Designing a minibinder against a Geobacter NosL family protein

Target, the NosL family protein: MKMRYFTAAMLVVAGVFLASGQPAVAGHAHHGHDGAAESPVAAPADAVEYPDCVHCGMDRVKFAHSRMLIVYQDGEKVATCSIRCVALDLKTKKNKPVASFQVGDFTNGTLIDAEKAHWVIGGDRRGVMTKTPKWAFADKDAAEAFFARHGGTPATFAEALKAATDEL

Starting binder: QNYRYAYEYEYEYLRELEREFGEEGRRALRAFERFVEEGDEGFEEFAREMRRIKRLERRRAAA

Structure prediction before any mutation:
């Protein structure tokens, strides 16, 4: 087990409490425009355990809305900032068999099954570590609303992963 | 032109690291620029610089 107990607790989760003083205020900064927005509540558990992308070092709390987690069939876990570094990990490991892929829901940062998610490739919301944006949504209606407002093309995980692999 | 807008959030984050870590952050930023221009060939240098910064970050957090 790598030193994952080095929690991004350094993100001053207490700082969020200190800055606002109200846990309930989690609601009024949710319009986070960019990856710079702090989580309005405690950081997601996987991002606390794995605060940095294993390949590029980008902050998985800051970029929670694009982060991914691979669980390989042998139990190895690999945490990334986005689908780009998933594609890189698969390439490096010569497509080692995967048990699951999880991705942060663009809407709320909840980890969801990447293979069941509704993806959008492109659009005017810039991606994380990808040349062309690639976003995942738990809710099909949310993906359609994003597409209608920001552009891009609906896609499956397989299509998004292929696109990310081609960008390597 | 279109490549200018790619990676905008990464550049914001890397500029924060440059402000925080000085020369180490500047090296990471330069390596990222090469990655953007050259593709995967530049990525290994960028990843290496980021690992160094993350080690420094962890040491400061432990202090």
């Amino acid at each position: 087990m790598k030193m994952r107990y080095f929690t991004a607790a350094m993100l001053v989760v207490a700082g969020v409490f200190l800055a606002s003083g109200q846990p309930a205020v989690a609601g009024h900064a949710h319009h986070g425009h960019d990856g710079a927005a702090e989580s309005p509540v405690a950081a997601p558990a996987d991002a606390v355990e794995y605060p940095d992308c294993v390949h590029c070092g980008m902050d998985r709390v800051k970029f929670a809305h694009s982060r991914m987690l691979i669980v390989y069939q042998d139990g190895e876990k690999v945490a990334t900032c986005s689908i780009r570094c998933v594609a890189l990990d698969l390439k490096t490991k010569k497509n080692k068999p995967v048990a699951s892929f999880q991705v942060g829901d663009f809407t709320n940062g909840t980890l969801i099954d990447a293979e069941k998610a509704h993806w959008v490739i492109g659009g005017d919301r810039r991606g994380v570590m990808t040349k062309t944006p690639k976003w995942a949504f738990a809710d099909k209606d949310a993906a359609e609303a994003f597409f209608a407002r920001h552009g891009g093309t609906p896609a499956t995980f397989a299509e998004a992963l292929k696109a990310a692999t081609d960008e390597l | 032109q279109n490549y200018r807008y790619a990676y905008e959030y990464e550049y914001e984050y890397l500029r924060e690291l440059e402000r925080e870590f000085g020369e180490e952050g500047r090296r990471a930023l330069r390596a990222f620029e090469r990655f953007v221009e050259e593709g995967d060939e530049g990525f290994e240098e960028f990843a290496r610089e980021m690992r160094r910064i993350k080690r420094l970050e962890r040491r400061r957090a432990a202090a």

All structures and binding outcomes here came from computed predictions, not from measurements.

1. Changing the binder's K to M at position 54 was predicted to weaken binding. In helix 3, K54 had formed a salt bridge with the target's D52 and a hydrogen bond to its G57 backbone. Methionine only rested against D52, and the binder shifted, suggesting that this site needed lysine's charged tip. The starting design remained the current lead.

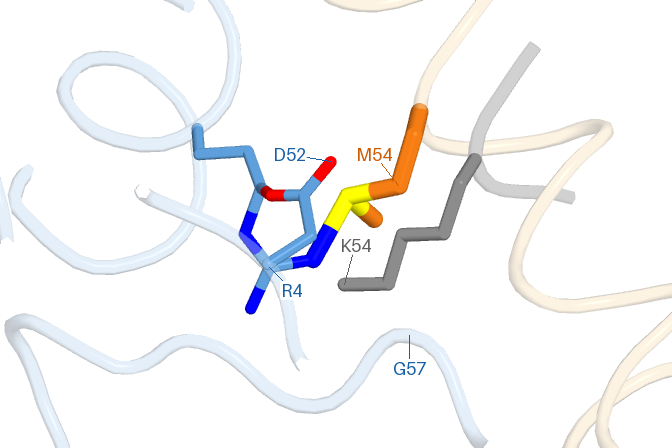
K to M at position 54 near target R4, D52 and G57, with the old side chain gray, the new one orange and target residues blue. Throughout, dashed lines are the polar contacts of just the one model drawn; only those that persist from model to model count as bonds in the text.

2. Y to Q at position 7 left predicted binding about the same. This loop tyrosine had lain against the target's M129 and T130, whereas glutamine only grazed its H65. The binder moved and made new contacts elsewhere, including its F46 with target M129, which may have compensated. The change was not kept.

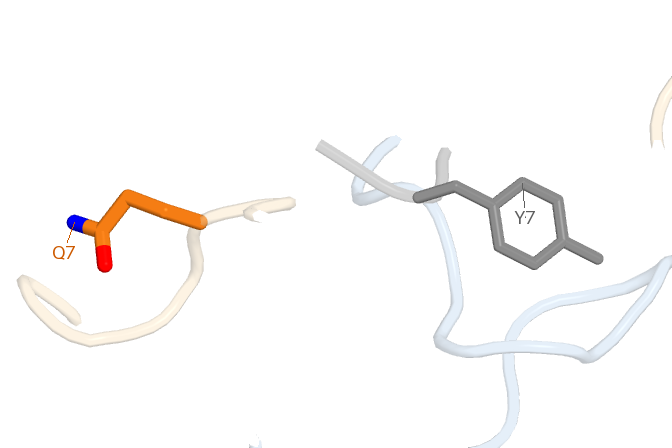
Y to Q at position 7, with the old binder overlaid on the new pose.

3. L to Y at position 14 was predicted to weaken binding greatly. The helix 1 leucine had touched the target's M58, but the mutant could not be placed reliably on the target. The larger, polar-tipped ring may not have fitted there.

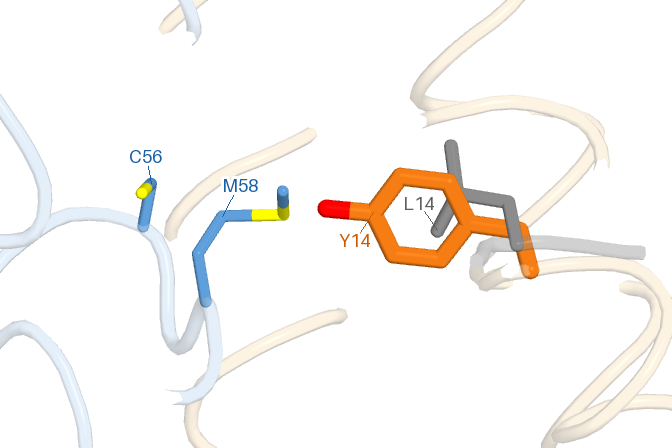
L to Y at position 14, beside target C56 and M58.

4. Together, Y to K at position 13, E to Y at 16, F to R at 35 and F to L at 43 were predicted to weaken binding severely. No dependable complex emerged. The mutant gave up a salt bridge to the target's K62 and three rings that had covered target residues including M58, M129 and L88. No single change could be blamed.

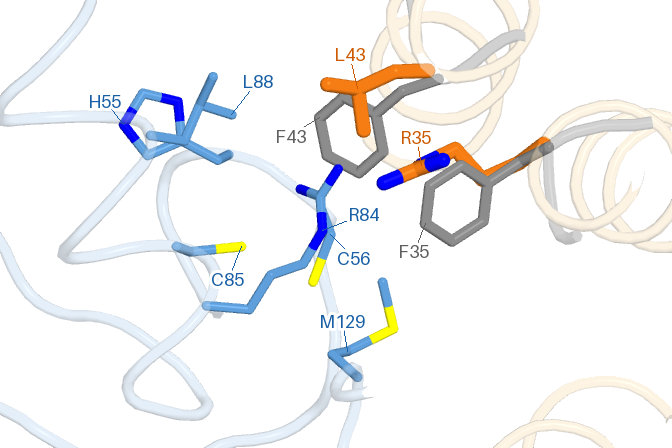
F to L at 43 and F to R at 35, overlaid on the earlier pose near target H55, C56, R84, L88 and M129.

5. Predicted binding was essentially unchanged by E to D at position 16. The shorter acid lost the helix 1 salt bridge to the target's K62, and the binder shifted. That bridge apparently contributed little, and the current lead stood.

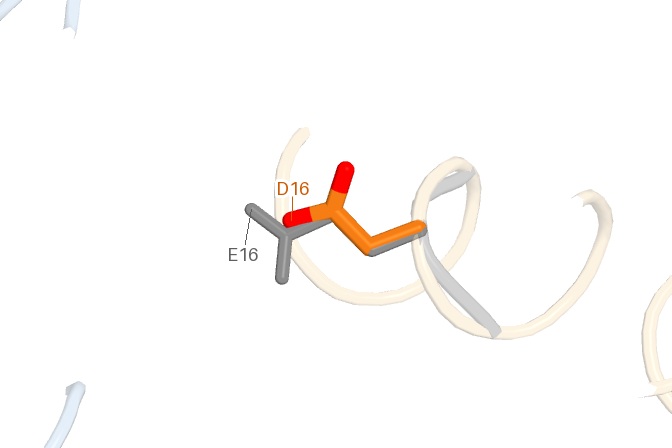
E to D at position 16, with the old binder overlaid on the new pose.

6. Y to A at position 9 was predicted to strengthen binding. The helix 1 tyrosine had pressed against the target's D34, F63 and R126, while alanine touched only F63. Fewer contacts do not explain a gain, though the ring may have crowded these target loops. This mutant became the current lead.

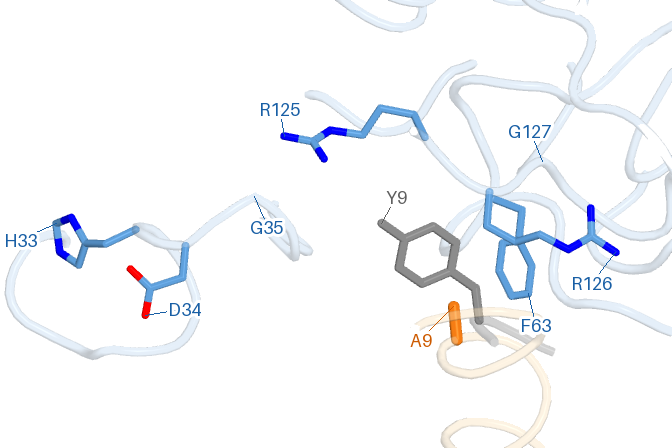
Y to A at position 9, near target D34, F63, R126 and G127.

7. The next mutant, Y to L at position 13, was predicted to weaken binding. From helix 1, tyrosine had spanned the target's M58, D59 and K62. Leucine kept M58 and K62 but missed D59, so the broad ring probably covered this patch better.

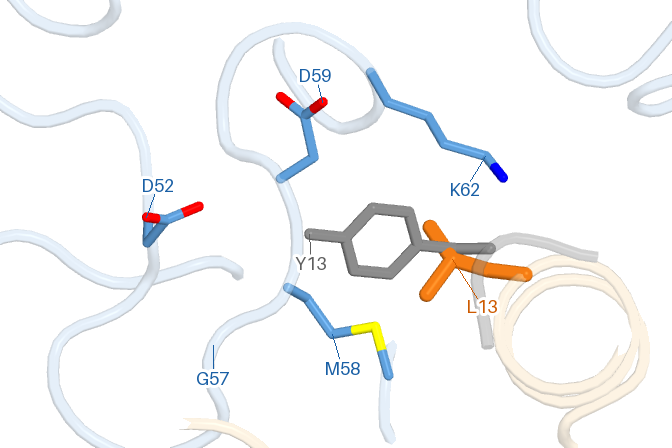
Y to L at position 13, facing target M58, D59 and K62.

8. E to D at position 10 was predicted to strengthen binding. The shorter helix 1 acid kept the hydrogen bond to the target's M129 backbone and added contact with its V128. Binder Y7 now reached target K131, and binder F43 and F46 met M129, although L14 and F46 left the target's M58. Aspartate may have seated the binder more snugly against the M129 loop. The change joined A9 in the current lead.

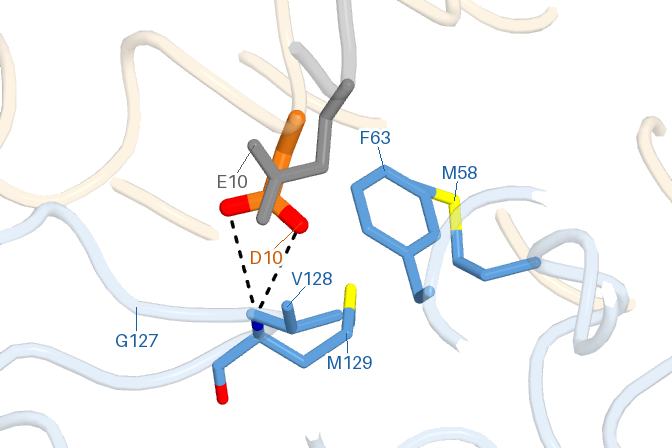
E to D at position 10, near target M58, V128 and M129.

9. A mutant combining Y to I at position 7, A to F at 9, E to N at 38 and K to R at 54 was predicted to weaken binding sharply. I7 lost the target's M129 to K131 stretch, F9 put a ring back against its F63 and R126, and position 38 stayed out of contact. R54 formed salt bridges with target D52 and D59 but lost the G57 hydrogen bond. The binder also shifted, and the effects could not be separated.

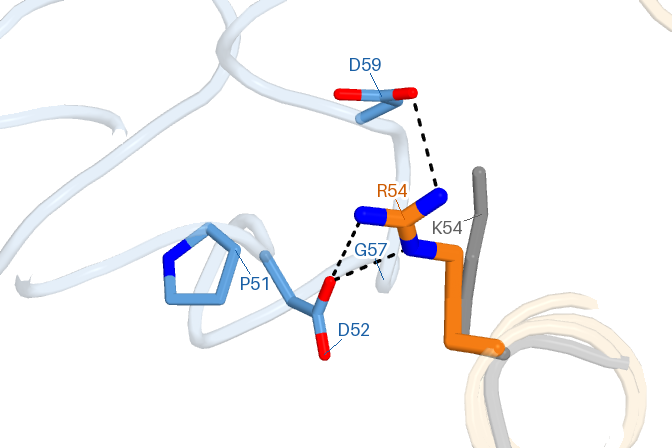
K to R at position 54 near target D52, G57 and D59, with the old binder overlaid on the new pose.

10. A to P at position 6 made no appreciable difference to predicted binding. Both residues lay against the target's K131, so the binder's loop seemed to tolerate the more rigid proline. The current lead stayed as it was.

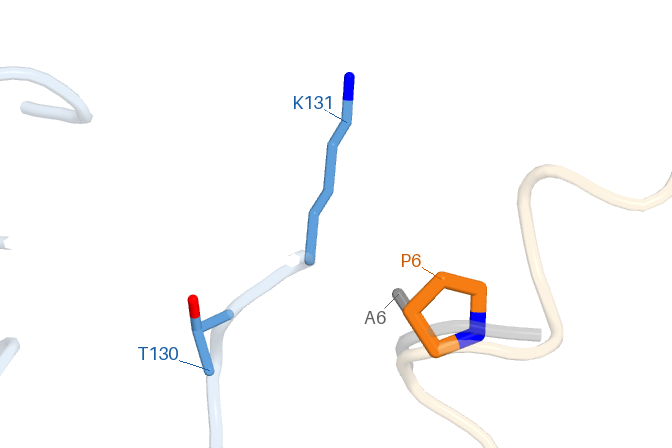
A to P at position 6, beside target T130 and K131.

11. Y to E at position 5, A to P at 6, V to A at 36 and D to E at 40 were jointly predicted to strengthen binding. Tyrosine had simply leaned on the target's R126, whereas E5 added a salt bridge and a backbone hydrogen bond to it. P6 still touched target K131, position 36 remained off the interface, and E40 preserved the salt bridge to target R84. The new charge pair was a plausible cause, but was never tested alone. All four changes entered the current lead.

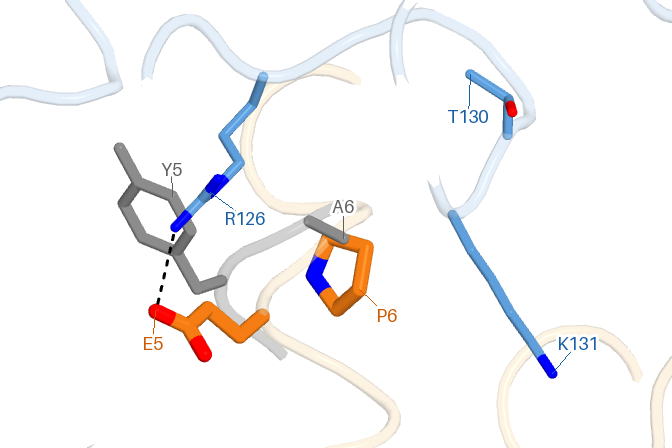
A to P at 6 and Y to E at 5 near target R126, T130 and K131, with the old binder overlaid on the new pose.

12. With F to Y at position 43, predicted binding held roughly level. The helix 3 ring still sat against the target's C56, R84, L88 and M129, and its hydroxyl formed hydrogen bonds to the H55 and C56 backbone. These may only have repaid the cost of taking the hydroxyl out of water. Phenylalanine was retained.

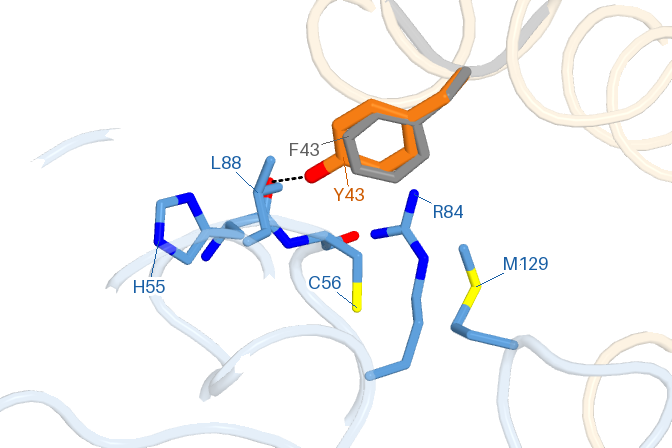
F to Y at position 43 among target H55, C56, R84, L88 and M129, with the old binder overlaid on the new pose.

13. F to V at position 43 was predicted to weaken binding drastically. Valine merely brushed the target's H55 and R84, abandoning its C56, L88 and M129. The binder's K54 also lost its hydrogen bond to target G57. Since phenylalanine and tyrosine both served, the site probably needed a large ring to fill it.

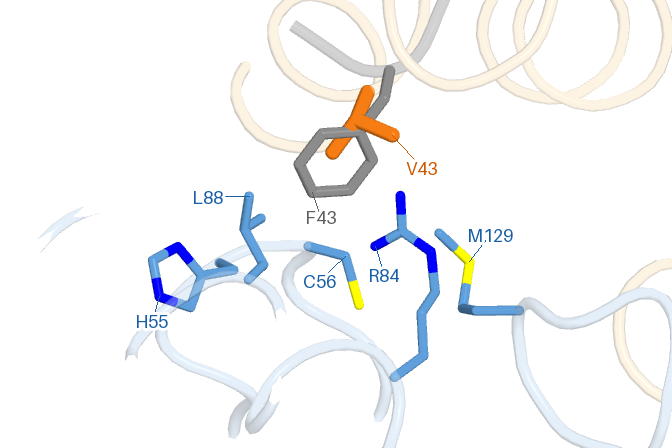
F to V at position 43, among target H55, C56, R84, L88 and M129.

14. Changing E to Y at position 12, F to Y at 35, M to Y at 50 and K to R at 54 was predicted to weaken binding by a wide margin. Y12 lost the target's H30, Y35 lost its R84, and Y50 moved from its C56 toward M58. R54 again paired with target D52 and D59 without the G57 hydrogen bond. In the shifted pose, binder E5 lost its packing and backbone bond with target R126. The new salt bridge evidently did not offset the combined losses.

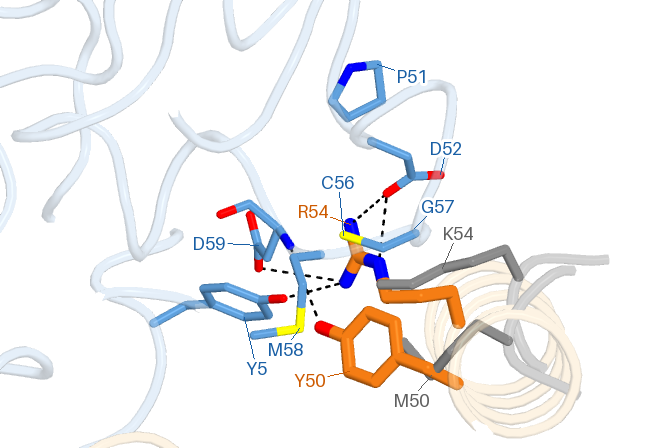
K to R at 54 and M to Y at 50, near target D52, C56, G57, M58 and D59.

15. N to E at position 2, Y to N at 7, A to K at 9 and F to L at 43 were together predicted to weaken binding greatly. The mutant had no trustworthy pose. Position 2 had made no lasting contact, but the rings at 7 and 43 had both touched the target's M129, and K9 would have placed a positive charge near its R126. Any of these might have mattered.

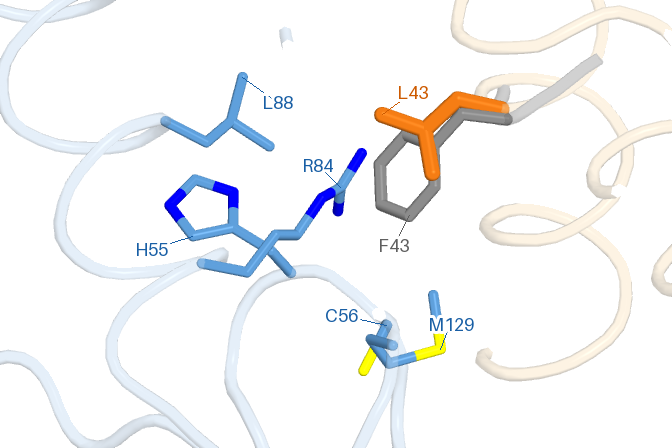
F to L at position 43, overlaid on the earlier pose near target H55, C56, R84, L88 and M129.

16. The combination of Y to F at position 13, E to V at 16, E to D at 40 and F to R at 46 was predicted to weaken binding severely. Its placement on the target was uncertain. Aspartate at 40 and loss of the salt bridge at 16 had been tolerated earlier. Suspicion therefore fell more on the charge replacing a ring beside the target's M129, or on the hydroxyl lost at 13, though neither was isolated.

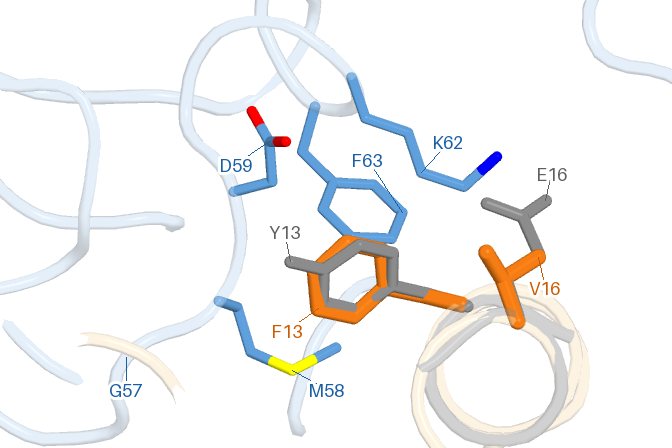
Y to F at 13 and E to V at 16, overlaid on the earlier pose near target M58, D59, K62 and F63.

The best design was mutant 11, which carried E5, P6, A9, D10, A36 and E40. Its modelled interface was confident, and it was predicted to bind far more strongly than the starting design.

Final binder: QNYREPYEADYEYLRELEREFGEEGRRALRAFERFAEEGEEGFEEFAREMRRIKRLERRRAAA

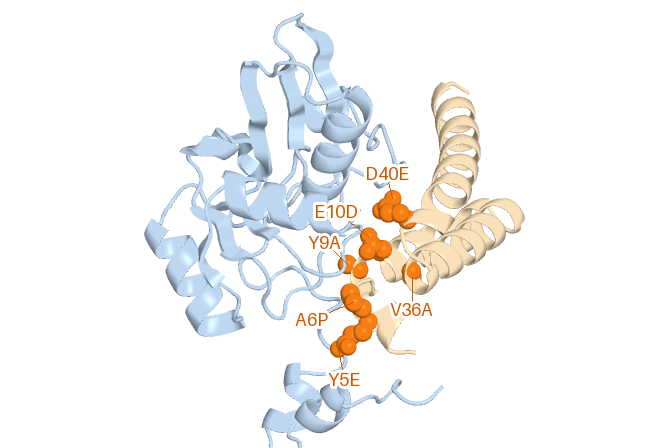
The final complex, with the target pale blue, the binder pale orange and side chains that differ from the start as orange spheres.

The predictions favored an aromatic ring at binder position 43, filling the site formed by the target's H55, C56, R84, L88 and M129, and tyrosine at 13 across its M58 to F63 loop. Binder Y7, F32, F35 and F46 also gathered around target M129, while M50 covered target C56 and G57. Alanine was preferred to tyrosine at 9, and aspartate to glutamate at 10, where the acid bonded to the target's M129 backbone.

The favored charge pairs were lysine at 54 with target D52 and, less directly tested, acids at 5 and 40 with target R126 and R84. Positions 6, 7 and 16 each tolerated a change. The predictions argued against valine at 43, leucine at 13, tyrosine at 14 and methionine at 54, and against combinations that replaced several interface residues including an aromatic one, except where that replacement supplied a new partner for the target's R126.